# Editing a minibinder against a MIP18 family-like protein

The starting design is a 66-residue helical minibinder set against a MIP18 family-like domain-containing protein from Actinomycetes, possibly a single domain of it.

Target sequence: MNRGWSLPVDLAPDVERHLDQIVDPCSTASVLSMSILAMGLIRDVTSSDDGVLTVHLRLTSPSCMMVGYIAREATQRLRTLPGVTDVVVAPDEGLDWDPSMMDAAVAEERNKRLRLLDLSNVIA

Starting binder: REREVIKDLARVYKDNPDAFKDAHRDRARELFDRGEMDMRLMGLMHDLMDLYKNGEDEKILAVADA

Predicted structure:
Amino acid sequence: MNRGWSLPVDLAPDVERHLDQIVDPCSTASVLSMSILAMGLIRDVTSSDDGVLTVHLRLTSPSCMMVGYIAREATQRLRTLPGVTDVVVAPDEGLDWDPSMMDAAVAEERNKRLRLLDLSNVIA
Amino acid sequence: REREVIKDLARVYKDNPDAFKDAHRDRARELFDRGEMDMRLMGLMHDLMDLYKNGEDEKILAVADA
Repeated sequence: MNRGWSLPVDLAPDVERHLDQIVDPCSTASVLSMSILAMGLIRDVTSSDDGVLTVHLRLTSPSCMMVGYIAREATQRLRTLPGVTDVVVAPDEGLDWDPSMMDAAVAEERNKRLRLLDLSNVIA
Repeated sequence: REREVIKDLARVYKDNPDAFKDAHRDRARELFDRGEMDMRLMGLMHDLMDLYKNGEDEKILAVADA
């Protein structure tokens, strides 16, 4: 799968595999055990000449408290890869993510759950 | 309290949907700066943003009117 990332071709599949193992800890995605990759949270992964990977996160909301968790999981997994000397996780403001960025099967299941959500009862 | 945060943001949507994203971000930053964000409030704010992004307008309006 070509994600359009700026990684060497031999490294990209291993990065994808590892990132796909990290479940998005946010509300709806956590309930459905959807990975940060399937949710479209990975905008890009870039590599420096020195082997530093930067994972550019696109957050679903500005209210996310879980960036630290994602950063620890990504760092722990990705620094085991050949040629990787360090990992940096760079989140955005949480405004740019859109549901079309999810894998299609994930999007459909998430939409079904959101149609059942009744926040007015939850906050009553 | 959590209820007031969520209702206030839903009312922003009701008055002007285009203002919702910026208001949500600004409120989240205020709560983080004051040390008032917790896991339940985070979950509620995420749910409201999810409804907005998925076009669940009627559900957001129900929160504003609750």

The binder's third helix lies across the site, reaching the target's S61–M65 loop at one end and its R110, L114 and L119 toward the other. The second helix meets target P62, E93 and L95, while the first and fourth rest near the target's C-terminus. All structures and outcomes here are computed predictions, not laboratory measurements. Edits always refer to binder residues.

## Step 1

Does predicted binding rise after D47Q/K53N? Yes, it rises sharply, and both edits are kept.

In the third helix, binder Q47 trades aspartate's hydrogen bond with target S27 for one to the S30 backbone, staying against L117 and L119. A neutral amide may suit those leucines better than a charge. Binder N53 gives up lysine's bonds to the target's L95 and W97 backbone but still touches P99. Either edit could account for the gain.

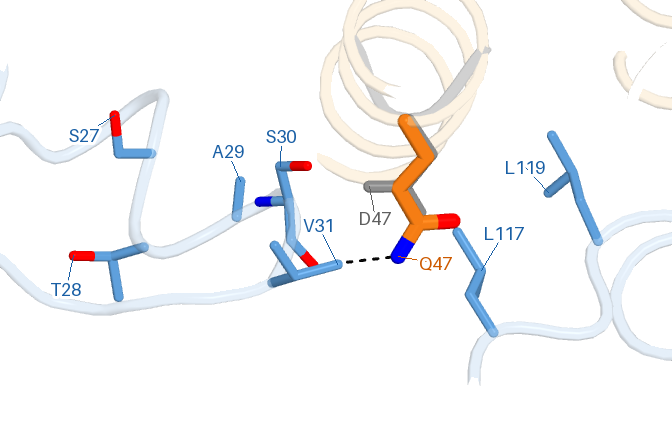
D47Q near target S27, S30, L117 and L119, with the old side chain gray, the new one orange and target residues blue. The close-ups each come from a single predicted structure, whose polar contacts are dashed; only those that persist from model to model count as bonds in the text.

## Step 2

Is complex formation predicted to be favoured or disfavoured by R3W/F32R/M37H? Favoured, and all three edits carry forward.

In the second helix, F32 lay against target S63 and M65; R32 instead hydrogen-bonds to the P62 and C64 backbone, plausibly a good match for a loop's exposed carbonyls. Binder W3 keeps contact with target I123 but loses a hydrogen bond, and binder H37 leaves target S63 and only grazes M65.

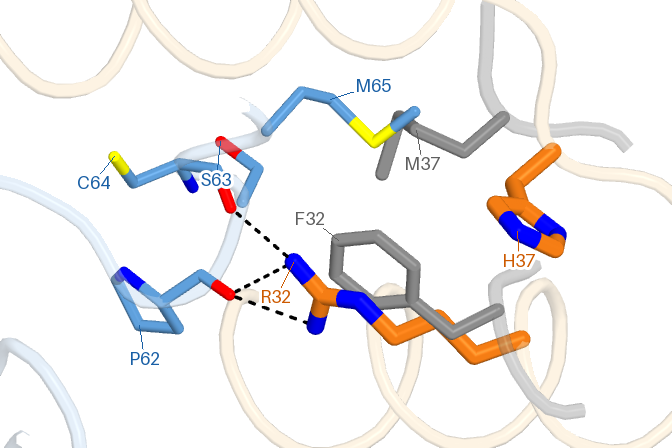
F32R and M37H beside target P62, S63, C64 and M65.

## Step 3

How does K21V/D50N/E56K affect predicted affinity? It decreases greatly, and the edits are dropped.

The variant cannot be placed reliably, so only the old contacts offer clues. Binder D50 formed a salt bridge with target R110, which neutral asparagine cannot do. Valine cannot supply K21's side-chain bond to the target's L95 backbone, and K56 would bring positive charge near target R115.

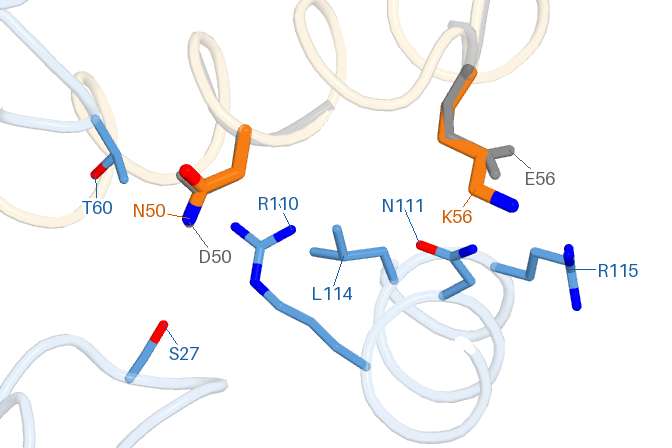
D50N and E56K laid onto the earlier pose, near target R110, L114 and R115.

## Step 4

What is the binding verdict on W3R/Q47D/N53K? Unfavourable: much weaker predicted binding, so the best design so far stands.

All three edits restore starting residues. Binder R3 still touches target I123, and binder D47 the same leucines. K53 even adds hydrogen bonds to the target's G94 and W97 backbone, so extra bonds are no guarantee of improvement. Binder V63 and A66 lose target I123, which may contribute.

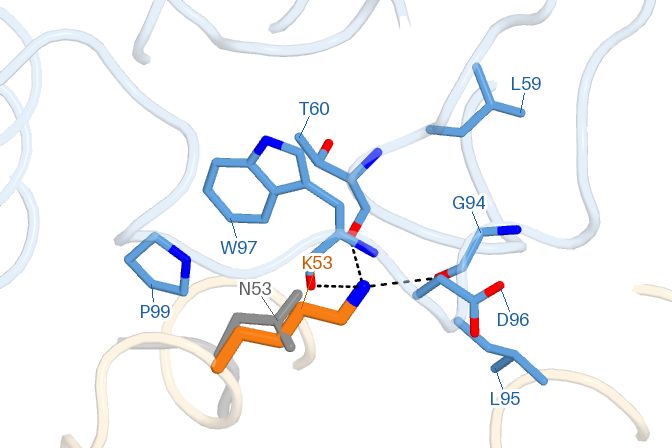
N53K among target T60, G94, W97 and P99.

## Step 5

Does H24F/Q47D undermine the best design so far? Yes, predicted binding weakens, and neither edit stays.

In the second helix, F24 touches target P62 and S63 but cannot make histidine's hydrogen bond to S63. Binder D47 bonds to target S27, yet again puts charge beside L117 and L119. The salt bridge from binder R25 to target E93 also disappears.

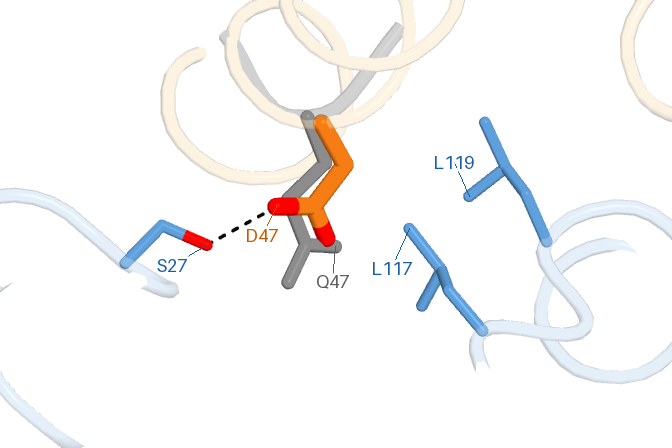
Q47D beside target S27, L117 and L119.

## Step 6

Does A28G/M42K/D50E make the binder less effective? Yes, it is predicted to be far less effective, with no dependable placement, and is discarded.

Binder A28 touched target S63, and binder M42 touched S63 and M65. Glycine can loosen a helix, and lysine puts charge where a nonpolar chain sat. E50 keeps the negative charge, but its extra length may misalign the bridge to target R110.

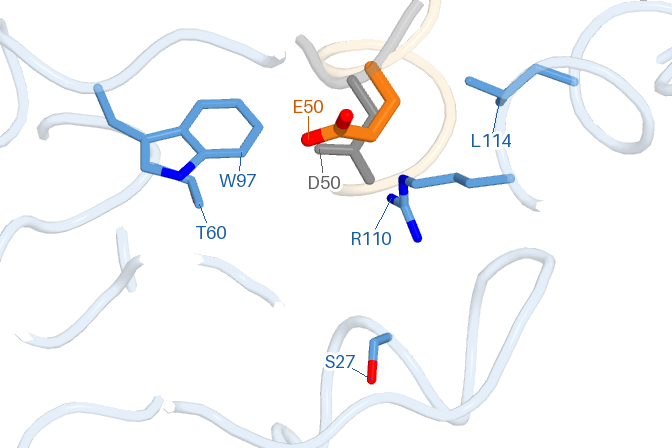
D50E near target T60, R110 and L114.

## Step 7

Does predicted binding rise after Q47D/N54D/E56D? No, it falls, and the edits are set aside.

Binder D54 exchanges a hydrogen bond with target N111 for a salt bridge with R110, while the shorter D56, in the following loop, loses target R115. The new bridge evidently does not compensate. D47 stays beside the target's leucines; its presence in another weaker variant supports glutamine without isolating the effect.

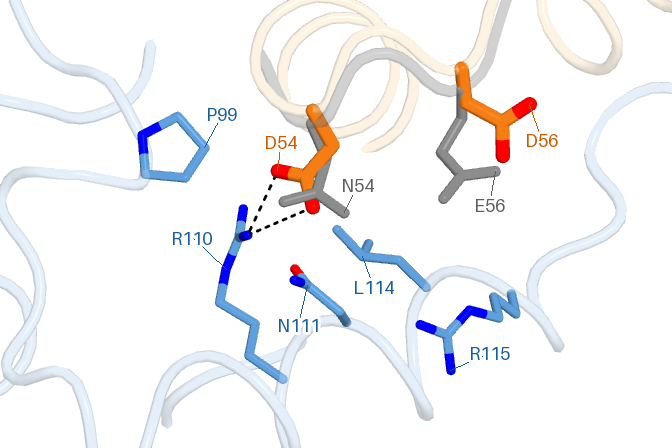
N54D and E56D near target R110, N111, L114 and R115.

## Step 8

Is complex formation favoured or disfavoured by K7V/L48M/E56W? It is strongly disfavoured in the prediction, so nothing carries forward.

Binder V7 and M48 retain target I123 and L119, respectively, and W56 adds target N111 and L114 to its R115 contact. Elsewhere, however, binder I6, K21 and H24 slip from target I123, L95 and P62. A local gain may come at the price of a poorer overall fit.

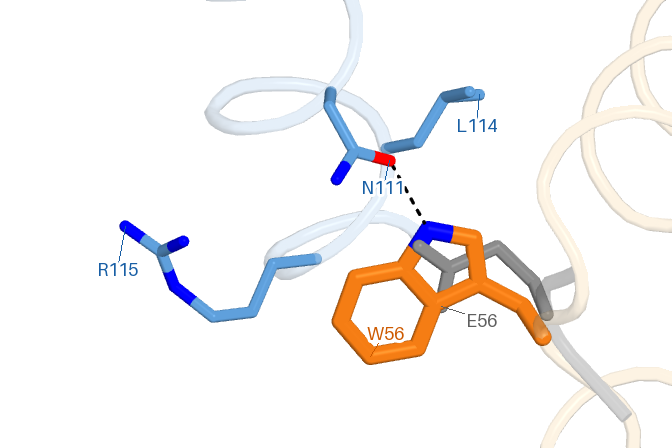
E56W beside target N111, L114 and R115.

## Step 9

What does K59E/V63M do to predicted affinity? It decreases steeply, and the pair is dropped.

From the fourth helix, binder K59 hydrogen-bonded to the backbone of target R115 and L117. Glutamate cannot donate to carbonyls, and E59 merely brushes R115. Binder M63 keeps valine's contacts with target L119, S120 and I123, making position 59 the likelier cause.

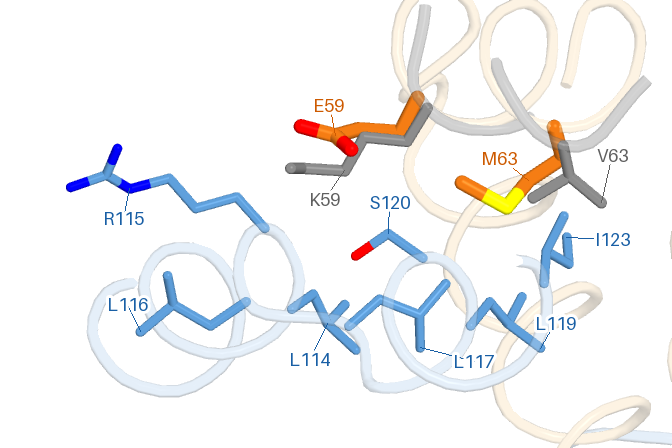
K59E and V63M near target R115, L117, L119, S120 and I123.

## Step 10

What is the verdict on A28P/H37A/L48I? Unfavourable: predicted binding is much weaker, the pose is uncertain, and the edits are left behind.

Proline may distort the second helix where binder A28 met target S63. Branched isoleucine may fit target L119 less well than binder L48 did, whereas H37 had only faint contact with target M65 to lose.

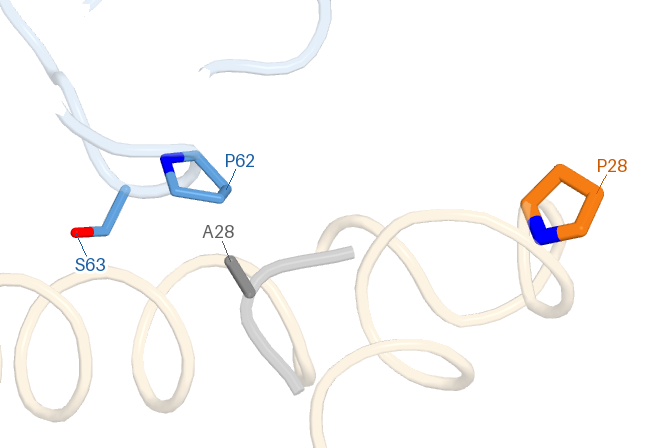
A28P laid onto the earlier pose, beside target P62 and S63.

## Step 11

Does E56F/K59E undermine the best design so far? Yes, it is predicted to do so severely, and neither edit is retained.

No trustworthy complex emerges. Binder E56 had rested on target R115, and phenylalanine's fit there is unknown. K59E again removes the donor to the target's R115 and L117 backbone, making it the common suspect with step 9.

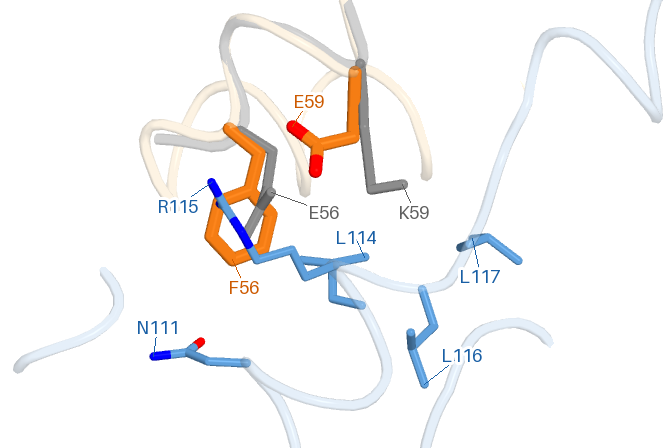
E56F and K59E near target L114, R115 and L117.

## Step 12

Is the binder less effective with E2R/N53K? Yes, far less in the prediction, which finds no settled pose; the pair is discarded.

Binder E2 had no lasting target contact, while N53 bonded to the target's T60 backbone and touched W97. Together with steps 1 and 4, this suggests a short neutral amide suits position 53 better than lysine, though E2R could matter indirectly.

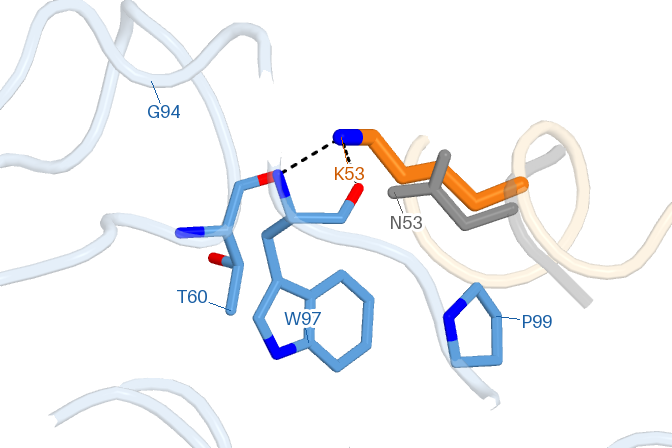
N53K near target T60, G94, W97 and P99.

## Step 13

Does predicted binding rise after H24F/M42F? No, it falls sharply, and both edits are dropped.

Binder F24 again forfeits the hydrogen bond to target S63. Binder F42 touches target S63 and M65, just as methionine did. Rigid rings may fit this loop poorly, but the contacts alone do not explain so large a fall.

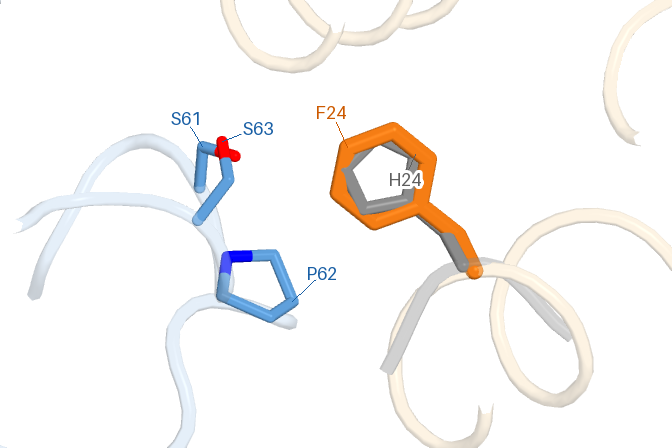
H24F beside target S61, P62 and S63.

## Step 14

Is complex formation favoured or disfavoured by M49T/L51F? The prediction strongly disfavours it and leaves the placement unclear, so neither edit stays.

Binder M49 lay against target S61 and P62, and binder L51 against target L117 and L119. Threonine may be too short for the first site and phenylalanine too bulky for the second.

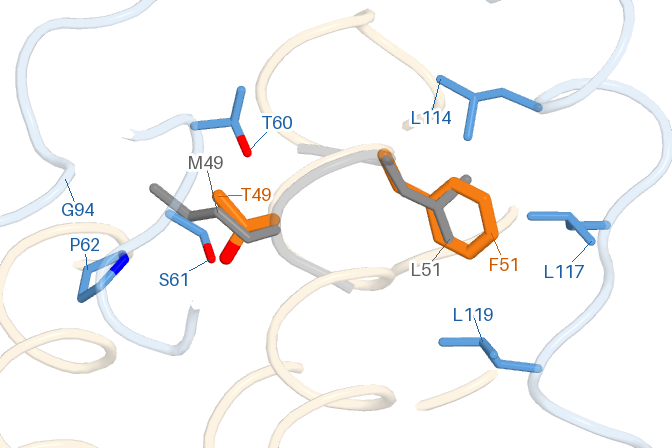
M49T and L51F near target S61, P62, L117 and L119.

## Step 15

How does A28K/A62V/V63K affect predicted affinity? It decreases greatly, no reliable pose is found, and the edits are set aside.

Lysine may crowd target S63 where the binder's small A28 sat. At binder position 63, it would bring charge to the target's nonpolar L119 and I123. Binder A62 had only skimmed target S120.

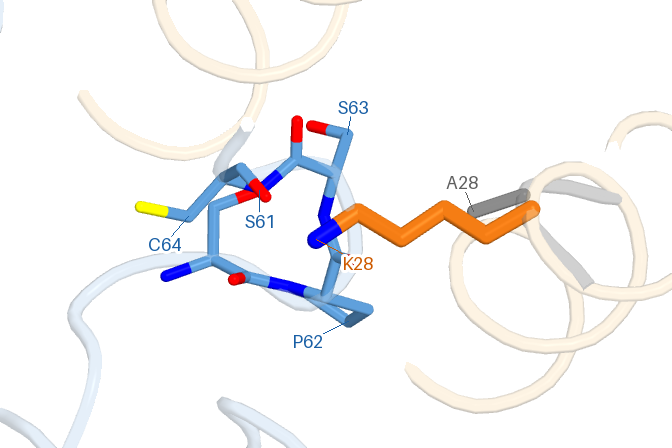
A28K laid onto the earlier pose, beside target S61, P62, S63 and C64.

## Step 16

What is the verdict on L48K/M49G? Unfavourable: much weaker predicted binding and no secure placement, so the pair is dropped.

Binder L48 touched target L119, a poor neighbour for lysine's charge. Glycine removes the side chain with which binder M49 reached target S61 and P62, and may also destabilise the third helix.

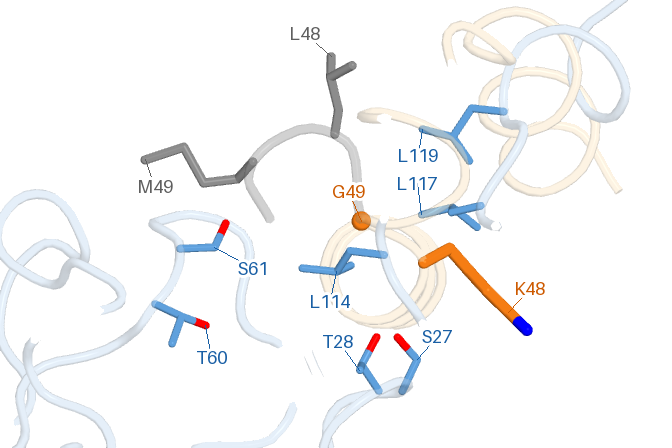
L48K and M49G laid onto the earlier pose, near target S61 and L119.

## Step 17

Does R40D/E56L/V63L undermine the best design so far? No, it builds on it: predicted binding improves, and all three edits are kept.

Binder L56 adds target L114 to its R115 contact. Tryptophan reached L114 too, so leucine's more modest size may matter. Binder L63 meets target L119, S120 and I123 as valine did, perhaps more snugly, while binder D40 gives up a faint touch on target V122. No single edit can be credited.

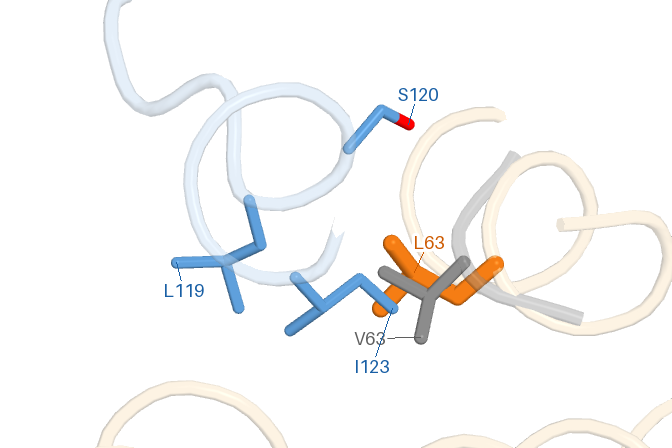
V63L beside target L119, S120 and I123.

## Step 18

Does H24Y/H37Y/L63V make the binder less effective? Yes, it is predicted to be far less effective, with an unresolved pose, and is discarded.

Binder H24 bonded to target S61 and S63, and binder H37 rested on target M65; larger tyrosines may crowd this loop. Valine served at position 63 earlier, so that reversal alone seems unlikely to explain the loss.

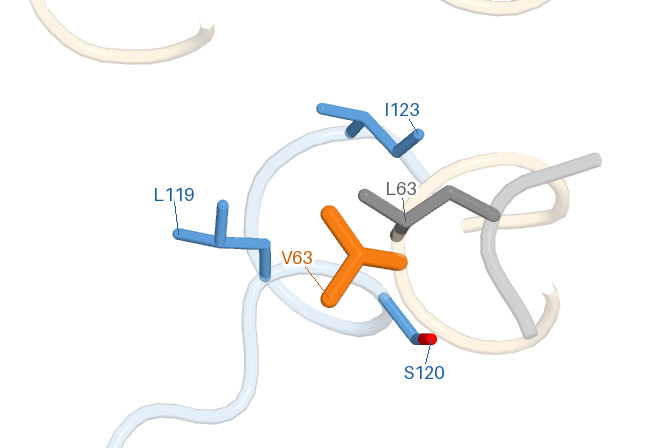
L63V laid onto the earlier pose, beside target L119, S120 and I123.

## The resulting design

The best design overall comes from step 17 and carries R3W/F32R/M37H/R40D/D47Q/K53N/E56L/V63L. Its modelled interface is confident, and its predicted binding is far better than the starting design's.

Final binder: REWEVIKDLARVYKDNPDAFKDAHRDRARELRDRGEHDMDLMGLMHQLMDLYNNGLDEKILALADA

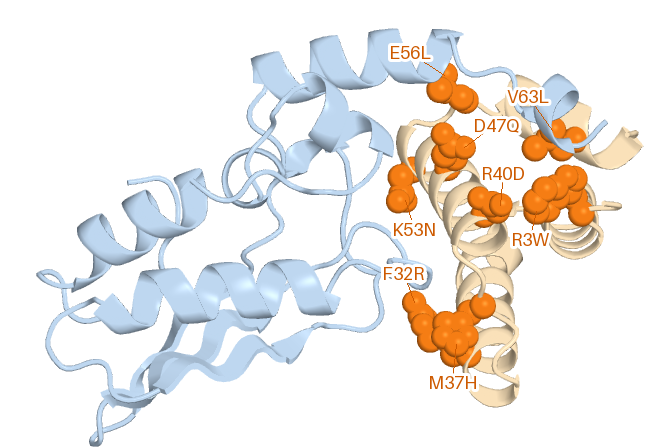
The whole final complex, with the target pale blue, the binder pale orange and side chains that differ from the start as orange spheres.

## What this target wants

Because edits came in groups, each preference is an inference. Around the target's T60–M65 loop, the predictions favour hydrogen-bonding side chains at binder H24, R32 and N53, a small A28, and flexible methionines at 42 and 49. Binder H46 also makes extensive contact here, though it was never varied.

Along the target's R110–I123 stretch, they favour binder D50 opposite R110, a neutral Q47 beside L117 and L119, and N54 bonding to R110 and N111. Binder K59 supplies a donor to the target backbone, and leucines at 51, 56 and 63 meet the nonpolar patches.

The predictions discourage aspartate at binder position 47, lysine at 53, glutamate at 59 and replacing D50. They also weigh against bulkier rings at 24, 42, 51 and 56, charge at 42, 48 or 63, and glycine or proline within the contacting helices.